User: What surface does this minibinder cover on its target, a mitogen-activated protein kinase kinase kinase from Striga?

Target: MAVCAGAYNLLHNHNQLMCGGKQREYWIRGPLLGEGSYGRVYKATLINSSSSLIAVKTSLSETLRKEFEILVHLYDCPHVIRCLGYHTTQEYYEGRLLVSNNLLLEYASGGSLLDRIEKSGGRLPEMEVRAHTKSILRGLRHIHGLGFVHCDLKPENVLLVAENNGNLTAKISDFGLSKERGTVPYVCGTRAYLSPEAKLYGTQEEPSDVWALGCVVLEMLVGPDNAWGGAKEEILALIIGRKMISEDAGDFLKCCFTSDPDRRPTAKSLLLHSFVDDYAKHLFSSANASVEDAEYGFSFHFDFDDDN

Starting binder: GVEIYITPDAIVIVMNTPDDVEDPEERKELERQQKEDKKEAKEILLAIAEIAEKEGDTDFAKELRDLAKLL

Predicted starting complex, target first:
């Protein structure tokens, strides 16, 4: 298991203290924030810190352990929800031992991206969409760079976390269906966000997360009523023809909805697209004036190395 | 009430007081109820600490008393 420096310190302290009487985590469980097949999520307060608000994901299922292990690898990614700890709690019920798994996560005071879209009347201003898209792409670049596939990217799984300046930053959450590249022979996640290769051939790898990102971005731009109900190429052609989105947004979405996963741009390359990178905006517009170039041969010429 | 779960890895205090009220008068009552729940939790922790001390588990008794002070 490869572990970053911050995650190593968390794992190292846990292992040492188990041998010498590790101090317990103390938290107050508050109201239920949500529940589903994954279990339950509670708002909570961590007692041994500065009274920090946290979220606690609780389940009788051991799948939370795998989610915890993935989050440990992602510890230092600023656009992935931060993991604060993991432990079990136990109780006897009618003579049986029930073991709950508890995954402690940073609290997202802005709720989910789905909540944000609904509060905005079903769609978001494009300037906000560009910012969230950039944050999600940075998260995906990190996830994919470590050899993981999220497999369930959707607005419900993007959380808005408050920064010190009062702004909300999008962070990718819910790694309960995530996997290592090339390791799982079956498709999982939410059907509406599944890529063509997942639906047709049962393959779900990094390009599948990029397709799901396209669905999220489209839903932010035009709302759920306009984002669904047909093949993505047909929906996008209608939206572009009706001028409901900018040319940059339309071009970005064409990249995400490339049918061939081997030709679909990566999250890393999409970070250079003018929709999310103001500096590359001039280069992209000048070098790739043709719609065909933007759709198929999508080649970013790197005139600078600001991502070294 | 208040429920307290004690395991090797954690002590979790469960308070059944609702958190999401918008009415200012209901919010004030919520805050009062939360204070009563914290007082109940302190009393339970201190009672368990007394039992632990009588059984010779002085480290656990101290842990519980220290936790009660943080509430």
């Amino acid at each position: 298991m490869a572990v970053c420096a911050g995650a190593y310190n968390l794992l190292h302290n846990h292992n040492q203290l188990m041998c010498g009487g590790k101090q317990r985590e103390y938290w107050i469980r508050g109201p239920l924030l949500g529940e589903g097949s994954y279990g339950r999520v509670y708002k909570a307060t961590l007692i041994n810190s500065s009274s920090s608000l946290i979220a606690v994901k609780t389940s009788l299922s051991e799948t939370l352990r795998k989610e915890f292990e993935i989050l440990v690898h992602l510890y230092d990614c600023p656009h992935v929800i931060r993991c604060l700890g993991y432990h079990t709690t136990q109780e006897y019920y009618e003579g049986r031992l029930l073991v709950s798994n508890n995954l402690l996560l940073e609290y997202a005071s802005g709720g989910s991206l789905l909540d944000r879209i609904e509060k905005s009347g079903g769609r978001l201003p494009e300037m906000e969409v560009r910012a969230h898209t950039k944050s999600i792409l940075r998260g995906l670049r990190h996830i994919h760079g470590l050899g993981f596939v999220h497999c369930d990217l959707k607005p419900e799984n993007v959380l808005l976390v408050a920064e010190n300046n009062g702004n909300l930053t999008a962070k990718i959450s819910d790694f309960g269906l995530s996997k290592e590249r090339g390791t799982v022979p079956y498709v999982c996640g939410t059907r509406a966000y599944l890529s063509p290769e997942a639906k047709l051939y049962g393959t779900q790898e990094e390009p599948s997360d990029v397709w799901a990102l396209g669905c999220v971005v489209l839903e932010m731009l035009v709302g759920p009523d306009n984002a669904w109900g047909g093949a993505k190429e047909e929906i996008l052609a209608l939206i572009i023809g009706r001028k409901m989105i900018s040319e940059d947004a339309g071009d970005f979405l064409k990249c995400c909805f490339t049918s061939d996963p081997d030709r679909r741009p990566t999250a890393k390359s999409l970070l250079l697209h003018s929709f999310v990178d103001d500096y590359a905006k001039h280069l992209f517009s000048s070098a790739n004036a043709s719609v065909e170039d933007a759709e198929y041969g999508f080649s970013f010429h790197f005139d600078f190395d600001d991502d070294n | 009430g208040v429920e307290i779960y004690i395991t090797p890895d954690a002590i979790v205090i469960v308070m059944n007081t609702p958190d999401d009220v918008e009415d200012p008068e209901e919010r004030k009552e919520l805050e009062r109820q939360q204070k009563e729940d914290k007082k109940e939790a302190k009393e339970i922790l201190l009672a368990i600490a007394e039992i632990a001390e009588k059984e010779g588990d002085t480290d656990f008794a101290k842990e519980l008393r220290d936790l009660a002070k943080l509430l």

Expert: Mostly beta strands. The binder's second strand pairs with target Glu25 to Arg29 through backbone hydrogen bonds. Its first strand reaches target Thr88 to Glu91, and its second helix covers target Arg24, Tyr26 and Ile47. All structures and effects on binding here are computed predictions, not measurements.

User: What does P8K/E63Y do to the binder?

Expert: It ranks far worse than the start, which remains the incumbent, or best design so far. Binder Pro8, between the strands, only grazes target Arg24, while Glu63 in the second helix forms a salt bridge with that arginine and a hydrogen bond with target Tyr26. The variant cannot be placed reliably. Losing the charge pair is a plausible cause, though either replacement could be responsible.

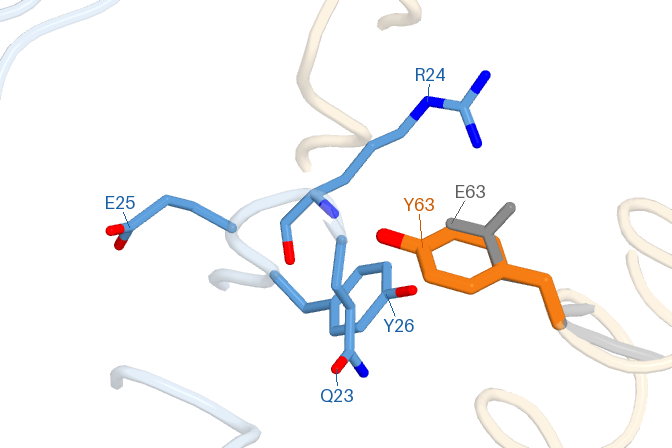
E63Y overlaid on the earlier pose, with the old side chain gray, the new one orange and target Gln23 to Tyr26 blue. Only one of the repeated predictions is pictured each time, with dashes for its possible hydrogen bonds; the text follows the consensus of the predictions, so the two can differ.

User: And P18G?

Expert: It is predicted to be neutral and is not kept. Binder Pro18, in a loop, has no stable target contact, and glycine merely brushes target Pro31. A hydrogen bond from binder Thr7 to target Thr88 disappears at no evident cost.

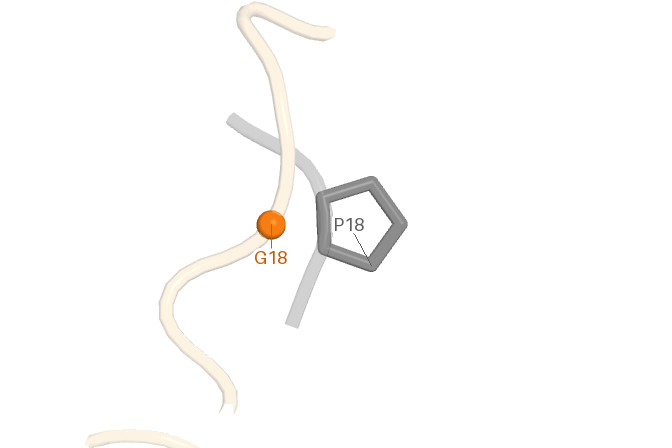
P18G, with no target residue near enough to draw.

User: How does D9N/A10G/V12L fare?

Expert: It is a far poorer predicted binder. Binder Asp9 and Ala10, leading into the second strand, rest against target His87, and Val12 against target Trp27. No dependable pose remains. Glycine may loosen the strand, or leucine may crowd the tryptophan.

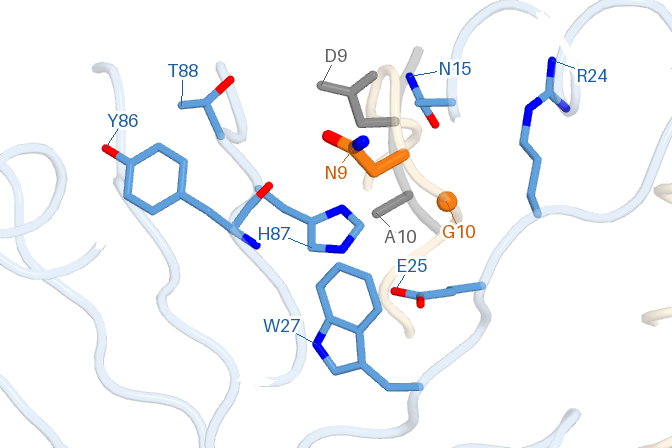
D9N and A10G near target Glu25, Trp27 and His87.

User: What about V12E/I13T/F60Y?

Expert: This is predicted to be severely damaging. In the incumbent, Val12 meets target Trp27, Ile13 pairs with the backbone of target Trp27 and Arg29, and Phe60 in the second helix lies against target Arg24. The new contacts are uncertain, but two polar replacements could unsettle the pairing strand.

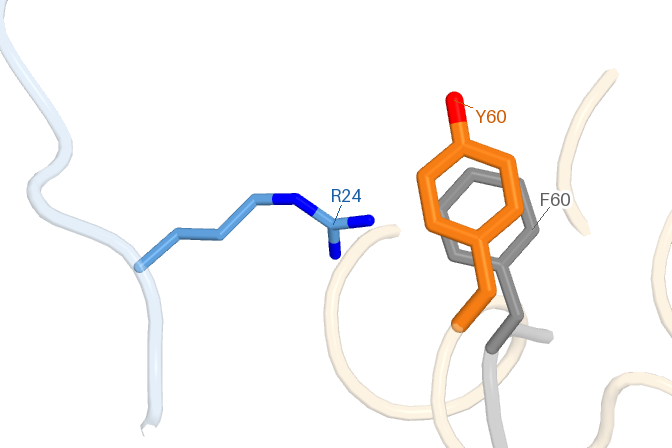
F60Y overlaid on the earlier pose beside target Arg24.

User: And V14I/F60W?

Expert: That design ranks worse. Both larger side chains keep their partners: binder position 14, on the second strand, against target Arg29, and position 60 against target Arg24. The backbone of binder Pro8 even gains a hydrogen bond to target Arg24, so the contacts do not explain the decline.

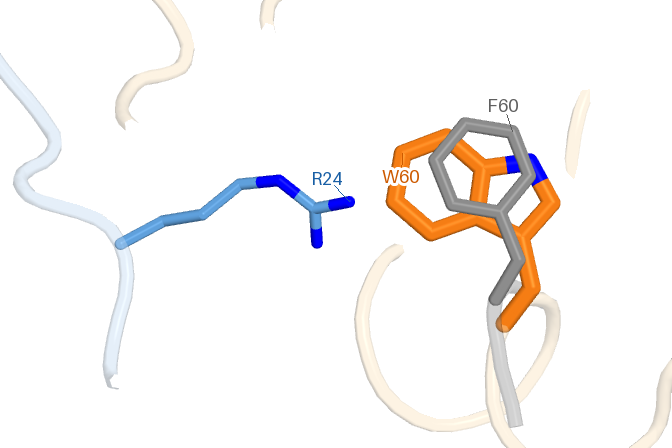
F60W beside target Arg24.

User: What happens with I6V/D19Q/F60N?

Expert: It is expected to reduce affinity. Binder positions 6, in the first strand, and 19, in a loop, still only skim the target. Asn60 hydrogen-bonds to target Arg24 where phenylalanine lay against it. Binder Asp20 gains a salt bridge to target Lys43, while Thr7 loses its bond to target Thr88. The lost aromatic packing may matter, but its effect is not isolated.

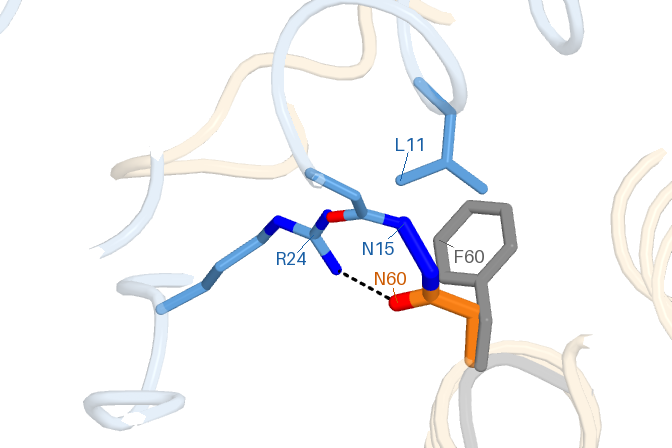
F60N near target Leu11, Asn15 and Arg24, with the old binder overlaid on the new pose.

User: What does D9H do?

Expert: It is predicted to be tolerated, with no gain, so the start stays. Like aspartate, histidine in this loop touches target His87 and bonds backbone to backbone with target Glu25, suggesting that the negative charge is dispensable.

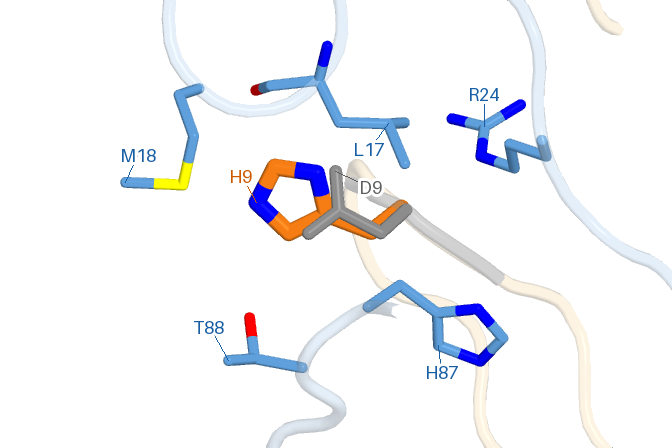
D9H near target Arg24, His87 and Thr88.

User: How about I6E/P8F/E63L?

Expert: The combination is predicted to be strongly deleterious, and its placement is unresolved. Binder Ile6 and Pro8 hardly reach target Arg24, though replacing them could disturb the hairpin. Leucine cannot reproduce Glu63's polar bonds to target Arg24 and Tyr26, a possible weakness shared with the earlier design that removed this acid.

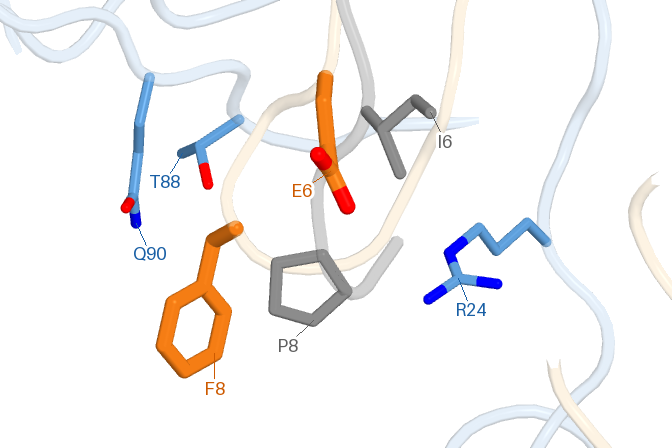
I6E and P8F overlaid on the earlier pose near target Arg24, Thr88 and Gln90.

User: And I11V?

Expert: It ranks far worse. Binder Ile11, in the second strand, nestles against target Arg24 and Tyr26 while its backbone pairs with target Glu25 and Trp27. Valine is just one carbon smaller, yet no convincing pose survives. Isoleucine's extra reach probably supports the packing that holds the strands together.

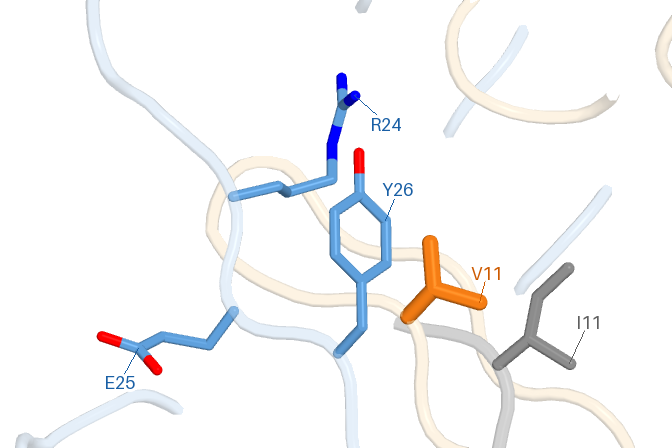
I11V beside target Arg24, Glu25 and Tyr26.

User: What comes of Y5I/D20E?

Expert: This is a better predicted binder and becomes the incumbent. On the first strand, binder Tyr5 touches and hydrogen-bonds to target Glu91, whereas isoleucine leans on target Thr89. Loop position 20 has no lasting contact either way. A branched, strand-favoring side chain may fit better, even though binder Glu3 now approaches the like-charged target Glu91, but neither replacement can be credited alone.

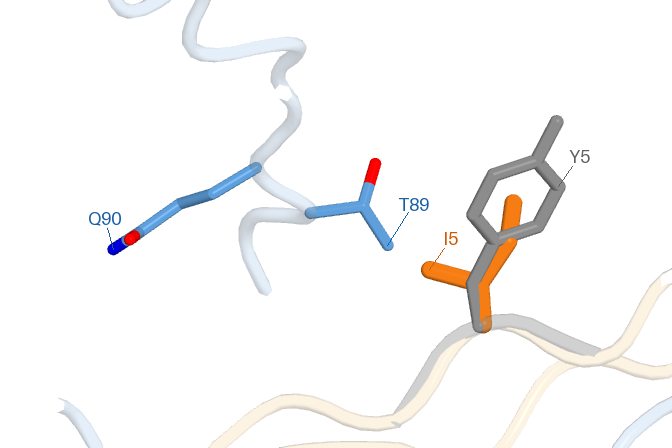
Y5I near target Thr89 and Gln90, with the old binder overlaid on the new pose.

User: From there, what about I6V/T7V/F60K?

Expert: It is expected to reduce affinity sharply. In the incumbent, Ile6 touches target Leu11, Thr7 hydrogen-bonds to the backbone of target Thr88, and Phe60 meets target Arg24. Without a trustworthy new pose, the reasons are conjecture: Val7 lacks a hydroxyl, and Lys60 could repel the arginine.

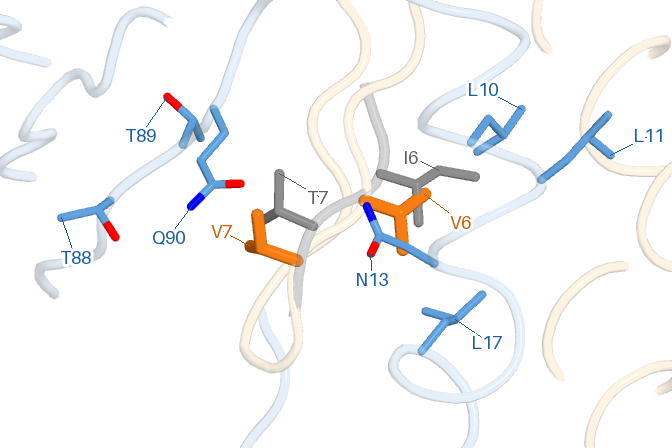
T7V and I6V near target Leu11, Thr88 and Thr89.

User: And T7S/D19P/I44E?

Expert: These replacements are predicted to be advantageous and are carried forward. Binder Ser7 keeps a hydroxyl, now bonding to the backbone of target Gln90 instead of Thr88. Pro19 gives up aspartate's contacts with target Pro31 and Lys43, and Glu44, in the first helix, loses isoleucine's contact with target Met1. The pose shifts: binder Pro8 meets target Gln90, Asp9 bonds to target Thr88, Ala10 moves from target His87 to Trp27, and Ile5 leaves target Thr89. The reseated hairpin may outweigh the losses.

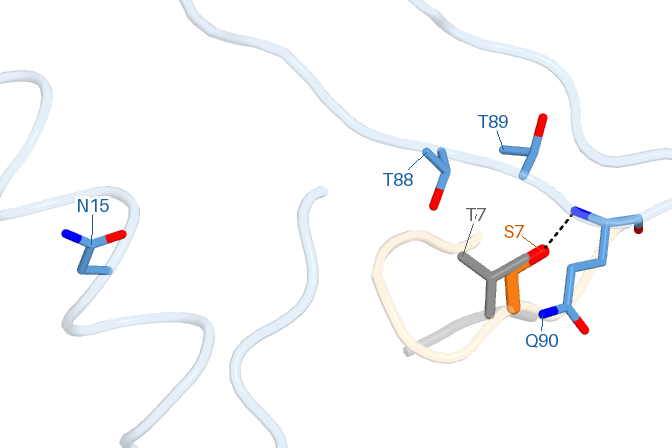
T7S near target Thr88, Thr89 and Gln90.

User: What does V14D change?

Expert: It is expected to enhance affinity, giving a new incumbent. Aspartate retains valine's packing against target Arg29 and adds a salt bridge, which the earlier isoleucine could not offer. Binder Glu20 also pairs with target Lys43. With just one replacement involved, charge complementarity is the likely explanation.

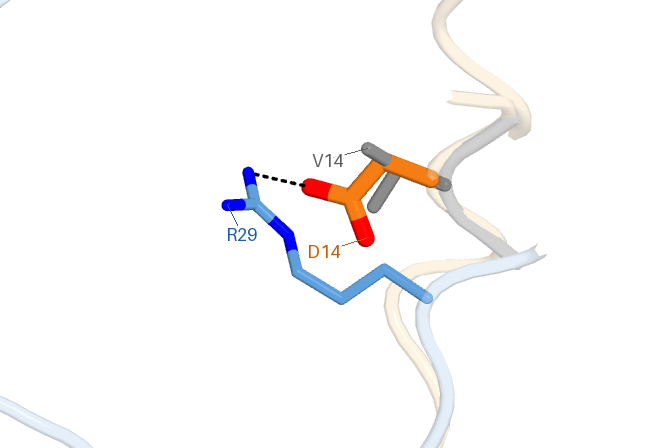
V14D beside target Arg29.

User: How does T17V/P18G/D37N compare?

Expert: It ranks better and is kept. In the binder's loop, Val17 covers target Gly30 and Pro31 just as threonine does, and Gly18 grazes target Leu32 as well as Pro31. Position 37, in the first helix, has no persistent contact before or after. Binder Met15 now meets target Arg29, while Glu20 pairs with the backbone of target Leu32 and touches Leu33. The loop seems to settle closer. P18G alone is predicted to be neutral in the starting design, so any contribution from it would depend on other replacements.

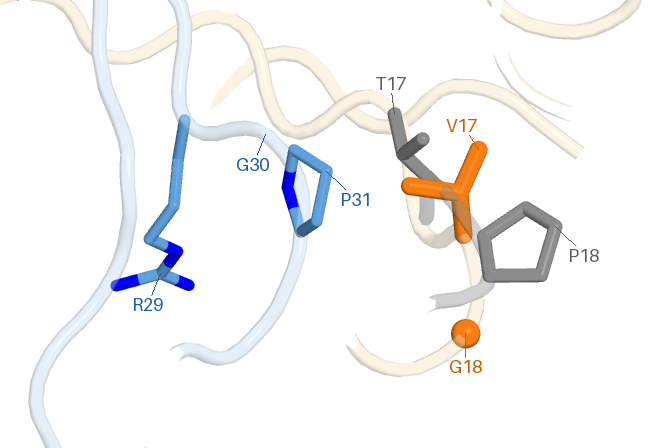
T17V and P18G near target Arg29, Gly30 and Pro31.

User: Which design is best overall?

Expert: The one carrying Y5I/T7S/V14D/T17V/P18G/D19P/D20E/D37N/I44E, a far better predicted binder than the start, with a confidently modelled interface.

Its sequence: GVEIIISPDAIVIDMNVGPEVEDPEERKELERQQKENKKEAKEELLAIAEIAEKEGDTDFAKELRDLAKLL

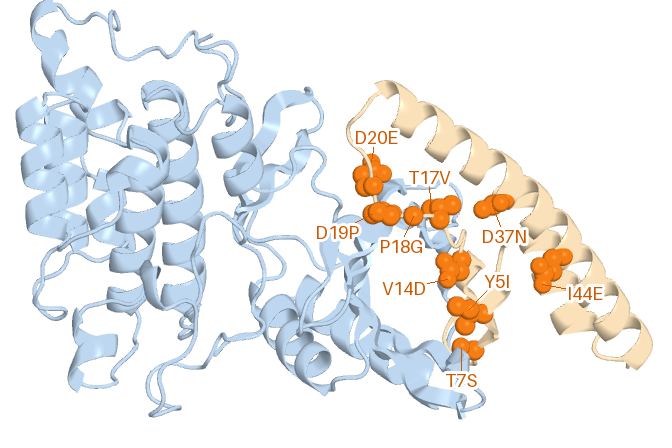
The final complex, with the target pale blue, the binder pale orange and side chains that differ from the start as orange spheres.

User: What does this target want from a binder?

Expert: The predictions favor backbone pairing of binder positions 9 to 15 with target Glu25 to Arg29. The clearest preferences are isoleucine at 11, against target Arg24 and Tyr26, and aspartate at 14, facing target Arg29. Position 9 accepts aspartate or histidine.

Less certainly, since these positions change only in combination, the predictions favor isoleucine at 5, a small hydroxyl side chain at 7, phenylalanine at 60, and glutamates at 20 and 63, opposite target Lys43 and Arg24 respectively. Binder Val17 adds nonpolar contact with target Pro31, as Leu67 and Leu70 do with target Ile47.

They disfavor shortening binder Ile11 to valine and, more tentatively, removing the acid at 63, placing glycine at 10 or making positions 12 and 13 polar.